Mutating a minibinder against a bacterial thioredoxin-like protein

The target was a bacterial thioredoxin-like fold domain-containing protein.

Target sequence: MIIKILGMGCANCKRVKALAAEVASELGTEATIEEVTDVKNIMSYGIMQTPGIVIDEKLIGSGGVPTKEQMQQMIQSAMG

Starting binder sequence: DDEREAFWFFRNEREIRDYIEEQEKIIEELRREIRKSGGEGDDELLRYYRIYARNVRRFRRVLRRFRQ

This is the structural model for those sequences.
Amino acid sequence: MIIKILGMGCANCKRVKALAAEVASELGTEATIEEVTDVKNIMSYGIMQTPGIVIDEKLIGSGGVPTKEQMQQMIQSAMG
Amino acid sequence: DDEREAFWFFRNEREIRDYIEEQEKIIEELRREIRKSGGEGDDELLRYYRIYARNVRRFRRVLRRFRQ
Repeated sequence: MIIKILGMGCANCKRVKALAAEVASELGTEATIEEVTDVKNIMSYGIMQTPGIVIDEKLIGSGGVPTKEQMQQMIQSAMG
Repeated sequence: DDEREAFWFFRNEREIRDYIEEQEKIIEELRREIRKSGGEGDDELLRYYRIYARNVRRFRRVLRRFRQ
């Protein structure tokens, strides 16, 4: 599982990255967490704001910091 | 088909300030890419530029309410 955090490394991006790592560990899934900071690559996913969350090349959501429950749902859906 | 579920969730004023700061960095990088295309601008990059700029204006208004 590859989780990409789309954004330029701001505090919200770091919060999202840390939350994703925490939830993936708790769910027992091996996830590689990457940051995408190049603006053309970020826009190639079609996001309207950052931070963006992409799991296995699928754009899941963007904007703000998800709740722990939201992150759990997103990662669990990708584990299928 | 480009519409995705958005995460309009901010726990506090600090997260809103951090959001605005990053959108402004994205806007500046978009400006650089648009200038590289010879001044005409890529229509898609211009579309994103306008969307991100609108987001900044919207959330600056939200942020002002928390100041006073």

Nothing was measured in a laboratory; all structures and outcomes were computed predictions.

The first design carried F9Y, E15A, I26L and R47K. In the starting binder, the initial baseline, Phe9 and Glu15 made backbone hydrogen bonds to target Val65 and Asn12, respectively. Binder Ile26 rested on target Met8 and Thr50, and Arg47 grazed target Met48. With these mutations, the predicted complex was less stable, so the baseline stayed. Leu26 traded target Thr50 for Val39, while binder positions 9, 23 and 52 lost hydrogen bonds to the target backbone, a plausible cause.

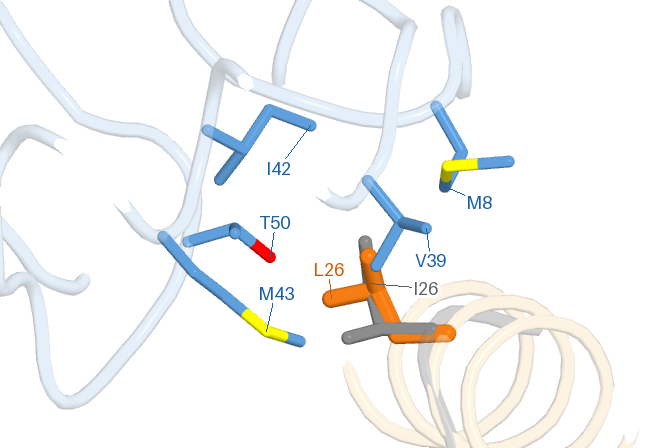
I26L, with the old side chain in gray, the new in orange, and target Met8, Val39 and Thr50 in blue. The close-ups each come from a single predicted structure, whose polar contacts are dashed; the discussion ignores those that don't recur across predictions.

The next design combined E15Q, E22G, E29A and Y48F. Glu15 had bonded to target Asn12, and Glu22 to target Met8 and Thr50. Glu29 lay against target Met8 and Val39, and Tyr48 against target Met43 and Gly46. Predicted affinity improved, and this became the baseline. Ala29 and Phe48 kept their packing, while Gln15 and Gly22 only brushed the target. Less polar side chains may have suited this largely hydrophobic surface, though no single mutation could be credited.

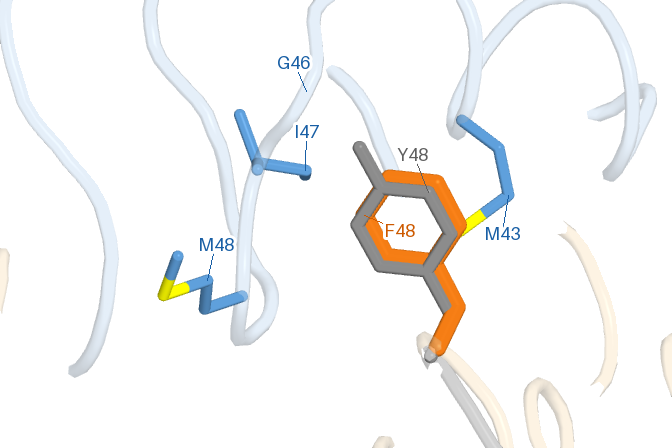
Y48F beside target Met43, Gly46, Ile47 and Met48.

D18Y and L30D replaced Asp18, which touched target Ala11 and formed a salt bridge with target Arg15, and Leu30, which covered target Val39 and Met43. The verdict for predicted binding was severe impairment, and both were dropped. The binder could not be placed reliably. Pressing a carboxylate against hydrophobic side chains was probably costly, though losing the salt bridge may have contributed.

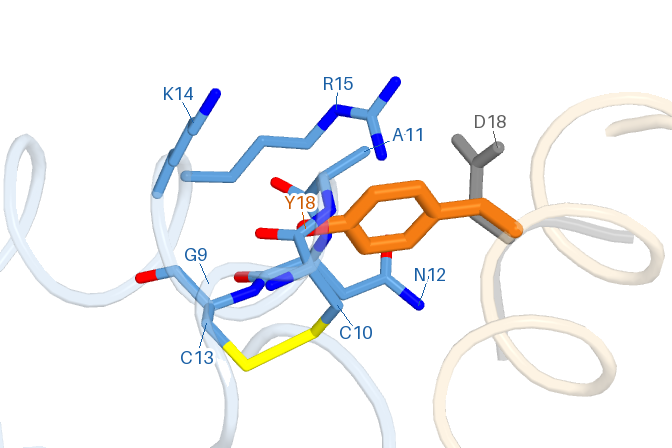
D18Y laid onto the earlier pose, near target Ala11, Asn12 and Arg15.

Another design joined A6D, F7L and F9N, at positions then without stable contacts, to Y52T. Tyr52 had nestled among target Met43, Ile47, Met48 and Gln49, hydrogen-bonding to the backbones of Ile47 and Gln49. The resulting binder was predicted to grip less firmly and was set aside. Asp6 bonded to target Gln49 and Leu7 to the backbone of target Ser62, but Thr52 scarcely reached target Met48. Losing the tyrosine apparently outweighed the gains.

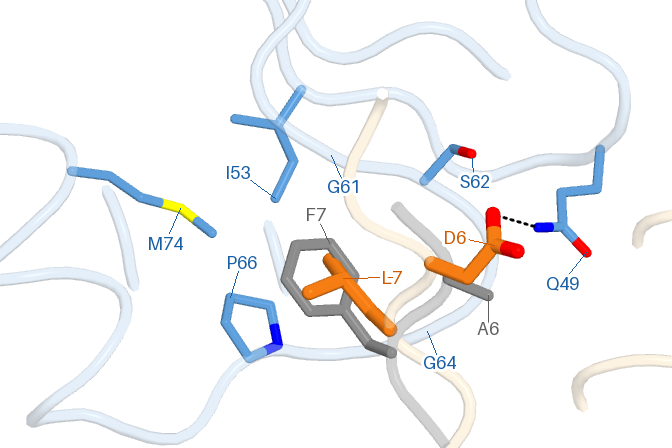
F7L and A6D near target Gln49, Gly61, Ser62 and Pro66.

F7H, Y52L and N55L changed the unengaged Phe7, the same tyrosine, and Asn55, which had bonded to the backbone of target Met48. Relative to the baseline, this design was expected to bind worse and was not kept. Both leucines only skimmed target Met48 and Gln49. Their side chains could not hydrogen-bond, suggesting that hydrophobic bulk alone did not satisfy this loop.

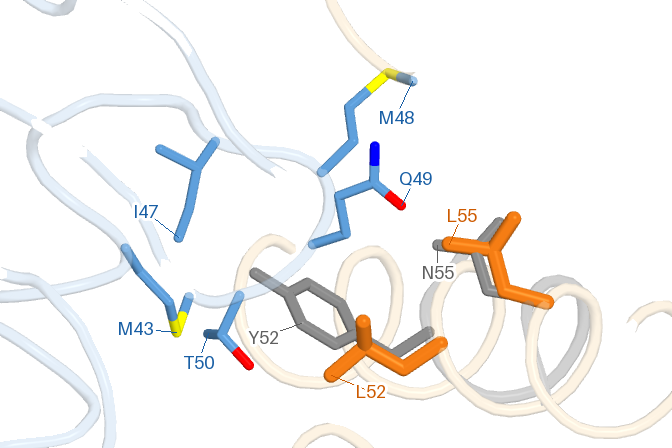
Y52L and N55L beside target Ile47, Met48 and Gln49.

Q15F and N55R altered Gln15, which grazed target Asn12, and again Asn55, the partner of target Met48. The modelled interaction was essentially undisturbed, and the baseline stayed. Phe15 leaned on target Arg15, while Arg55 preserved the backbone bond and touched target Gln49. Arginine, also a hydrogen-bond donor, seemed an adequate substitute for asparagine.

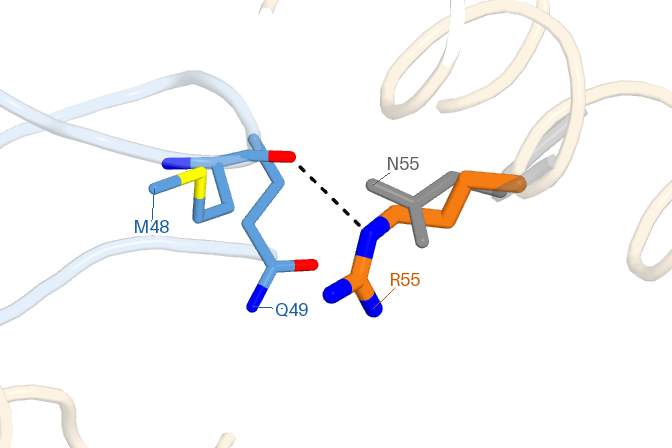
N55R beside target Met48 and Gln49.

D1S and F9M replaced Asp1 and Phe9, neither in lasting contact with the target. Once the binder acquired them, the computed complex was more stable, and both were carried forward. Ser1 remained free, and Met9 lightly touched the target loop from Gly63 to Pro66. Flexible methionine may have fitted there more easily, but such faint contacts explained little.

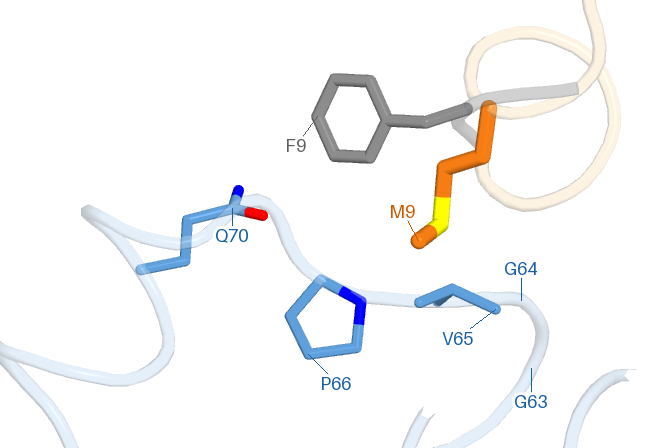
F9M near target Gly63, Gly64, Val65 and Pro66.

S1Q, Q23T, E33Y and Y52S followed. Ser1 had been free, whereas Gln23 hydrogen-bonded to both backbone and side chain of target Thr50. Glu33 formed a salt bridge with target Lys40, and Tyr52 held the loop around target Met48. Predicted affinity was badly compromised, and the design was discarded. Thr23 lost contact, Ser52 hardly reached the loop, and Tyr33 kept packing without the salt bridge. The new residues at 23 and 52, though polar, were probably too short.

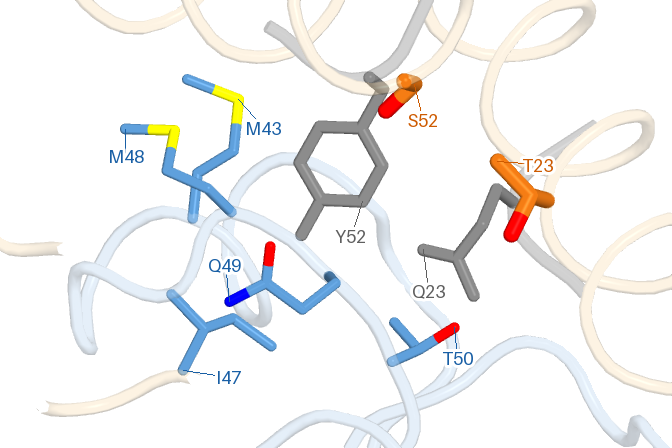
Y52S and Q23T near target Met43, Met48, Gln49 and Thr50.

D18Q, Q23S and I26L changed the binder's partners for target Arg15, for target Thr50, and for the target patch of Met8, Val39 and Thr50, respectively. The computed verdict was a large impairment, leaving the baseline unchanged. No dependable arrangement emerged for inspection. Serine may have fallen short of the bonds Gln23 made, but the other mutations could not be excluded.

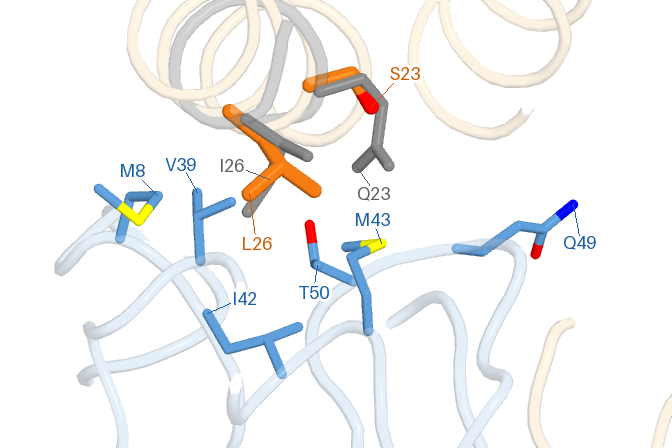
I26L and Q23S near target Met8, Val39, Gln49 and Thr50.

A29L, L30K, E33K and I51E came together. Binder Ala29, Leu30 and Glu33 had all touched target Val39, with Glu33 also pairing with target Lys40, while Ile51 rested on target Met48. This binder was predicted to grip far less firmly and was rejected. Its placement was uncertain. Likely liabilities were the charges at hydrophobic positions 30 and 51 and repulsion between Lys33 and target Lys40.

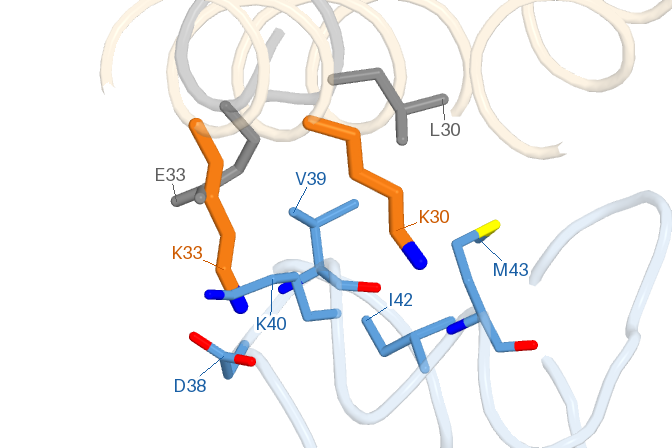
L30K and E33K laid onto the earlier pose, near target Val39, Lys40 and Met43.

Q23K, F48A, I51Q and Y52N replaced side chains that together lined the target from Met43 to Thr50. Against the baseline, the design was expected to bind far worse and was dropped. Again, no trustworthy complex was obtained. Removing both aromatic rings and the isoleucine, along with the bonding Gln23, probably dismantled the center of the interface.

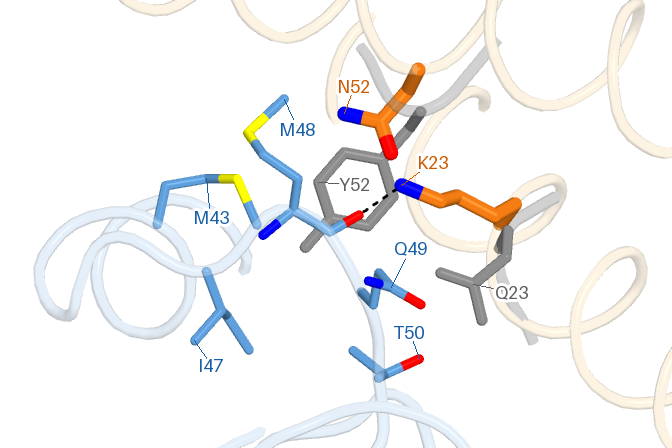
Y52N and Q23K near target Met43, Ile47, Met48, Gln49 and Thr50.

W8G, E44R and R67Q all changed residues lacking persistent target contacts. With them, the modelled interaction was reinforced, giving a new baseline. Arg44 hydrogen-bonded to the backbone of target Met43, Gly8 brushed target Gly63 and Gly64, and Gln67 stayed free. Binder Phe7 gained packing against target Ile53, Gly61 and Pro66. The new bond, the room left by tryptophan, or both may have helped.

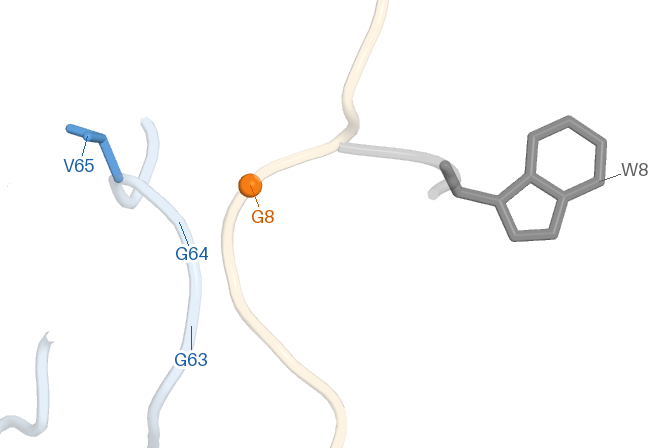
W8G near target Gly63, Gly64 and Val65, with the old binder laid onto the new pose.

E21D and K25G shortened Glu21 and Lys25, which had touched target Cys10 and bonded to the backbones of target Ala11 and Gly9, respectively. The predicted complex was about as stable as before, so the baseline stood. Asp21 lost contact, and Gly25 merely grazed target Met8. Those bonds were apparently dispensable, perhaps because water could replace them.

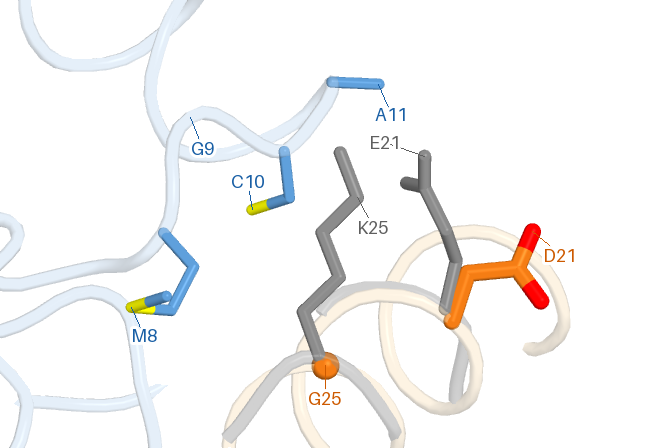
K25G and E21D near target Met8, Gly9, Cys10 and Ala11.

R14E, Q23E, F48Y and Y52F were then combined. Arg14 had sat near the like-charged target Arg15, Gln23 bonded to target Thr50, and Phe48 and Tyr52 both lay against target Met43, the tyrosine also bonding to the adjoining loop. Predicted affinity fell sharply, and none was retained. Glu14 gained a salt bridge, Glu23 kept its contacts, and Tyr48 bonded to the backbone of target Met43. Phe52 still packed but lost the backbone bonds. This pointed to the missing hydroxyl, although burying a charge at position 23 could also have hurt.

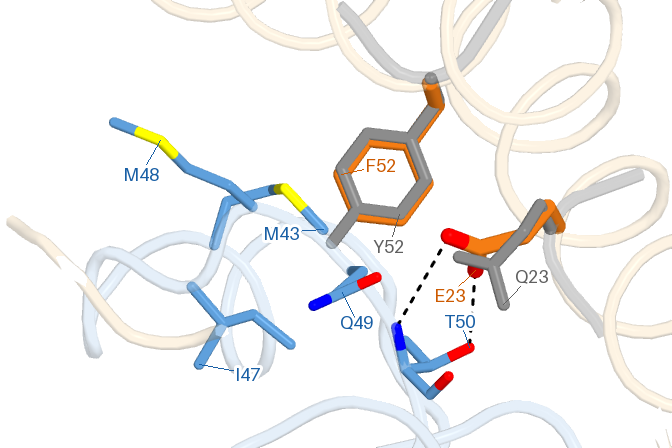
Y52F and Q23E beside target Ile47, Met48, Gln49 and Thr50.

The next design carried F7M, D18S, E28R and D42R. Phe7 had packed broadly, including against target Ile53, Pro66 and Met74, and Asp18 paired with target Arg15. Binder Glu28 and Asp42 were unengaged. The verdict for predicted binding was improvement, and this became the baseline. The binder shifted, Met7 made no lasting contact, and neither did the new arginines. Ser18 hydrogen-bonded to target Ala11 and Asn12, and Met9 paired backbones with target Val65. These bonds may have outweighed the losses, though the altered net charge could also have mattered.

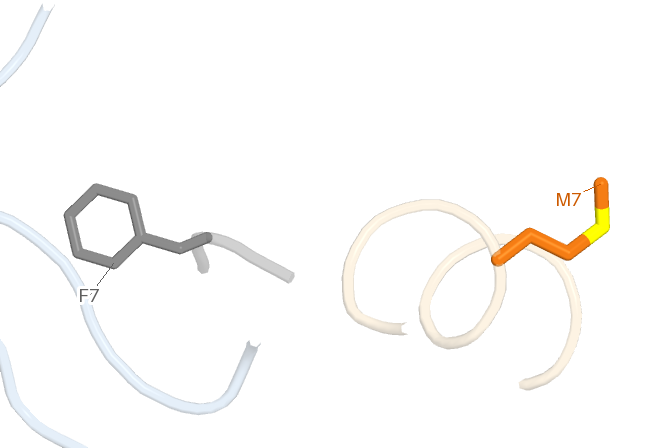
F7M, with the old binder laid onto the new pose and no target residue close enough to draw.

S18Y and R44E replaced Ser18, bonded to target Ala11 and Asn12, and Arg44, bonded to target Met43. They yielded a binder predicted to grip less firmly, which was not kept. Tyr18 packed without serine's hydrogen bonds, Glu44 lost contact, and binder Met9 and Arg11 released target Val65. Tyrosine was probably too bulky, and glutamate could not donate a bond to a backbone carbonyl.

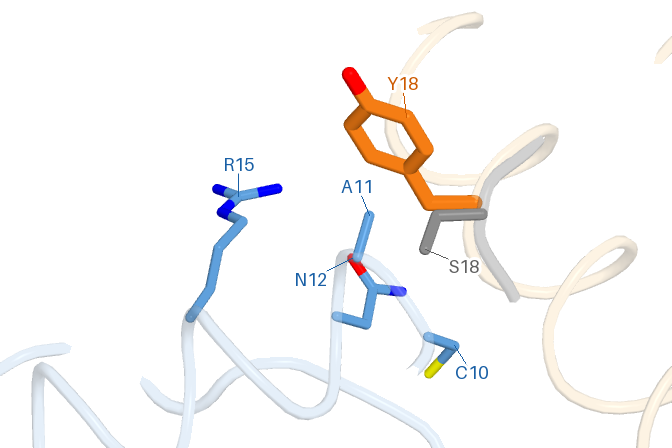
S18Y beside target Cys10, Ala11, Asn12 and Arg15.

M9H and K25Y changed Met9, which lay along target Gly63 to Val65, and Lys25, which touched target Met8. Relative to the baseline, the design was expected to bind worse and was set aside. Tyr25 kept its contact, but His9 disengaged and binder Ser18 lost its bonds to the target backbone. Since position 25 had earlier tolerated glycine, histidine was the likelier cause.

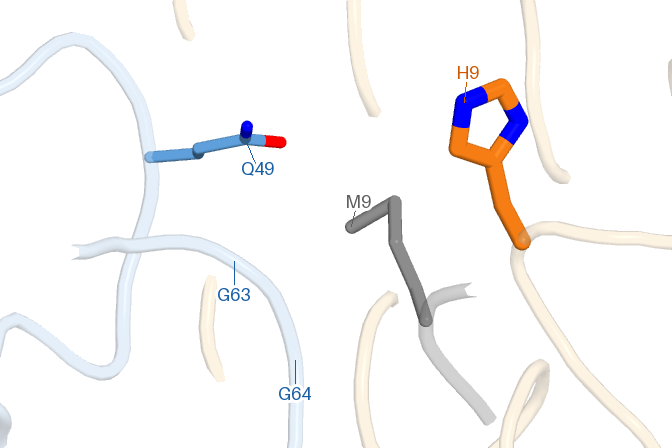
M9H near target Gln49, Gly63 and Gly64.

F10I and I51V trimmed Phe10, which rested on target Gly64, and Ile51, on target Met48. The modelled interaction was undermined, and the baseline stayed. Ile10 moved onto target Gly63, which binder Met9 no longer packed against, while Val51 kept its partner. Smaller side chains may have fitted less snugly, but their effects could not be separated.

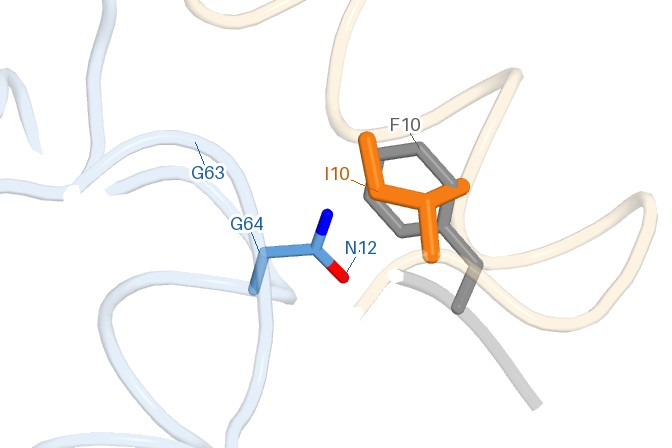
F10I near target Asn12, Gly63 and Gly64.

The best design overall carried D1S, F7M, W8G, F9M, E15Q, D18S, E22G, E28R, E29A, D42R, E44R, Y48F and R67Q. It was predicted to bind far better than the starting binder, with a confidently modelled interface.

Final binder sequence: SDEREAMGMFRNERQIRSYIEGQEKIIRALRREIRKSGGEGRDRLLRFYRIYARNVRRFRRVLRRFQQ

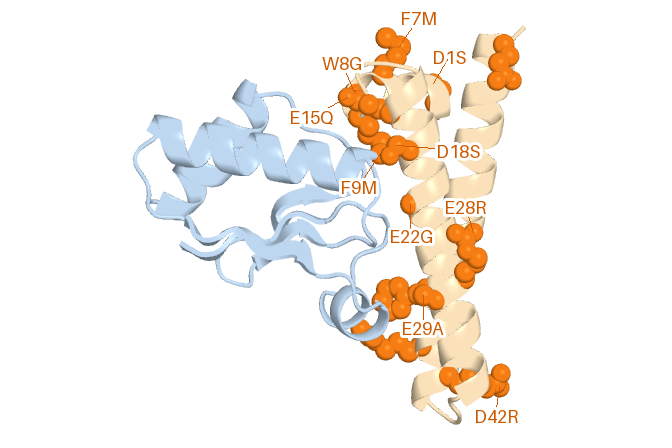
The whole final complex, with the target pale blue, the binder pale orange, and side chains that differ from the start as orange spheres.

The predictions favored a binder that covered the target's hydrophobic side chains while hydrogen-bonding to its loop backbones. At the center, they favored tyrosine at 52, supplying both ring and hydroxyl, and glutamine at 23, reaching target Thr50. Every design that changed either fared worse, though always with other mutations present. Nonpolar Ile26, Ala29, Leu30, Phe48 and Ile51 on the binder suited target Met8, Val39, Met43 and Met48.

Around that center, the predictions favored a small serine at 18, hydrogen-bond donors at 44 and 55, and binder Met9 and Phe10 against target Gly63 to Val65. Binder positions 21, 22 and 25 tolerated shortening. Designs with charges at 30 or 51, tyrosine at 18, or shorter side chains at 23 or 52 were disfavored, even when they gained contacts elsewhere.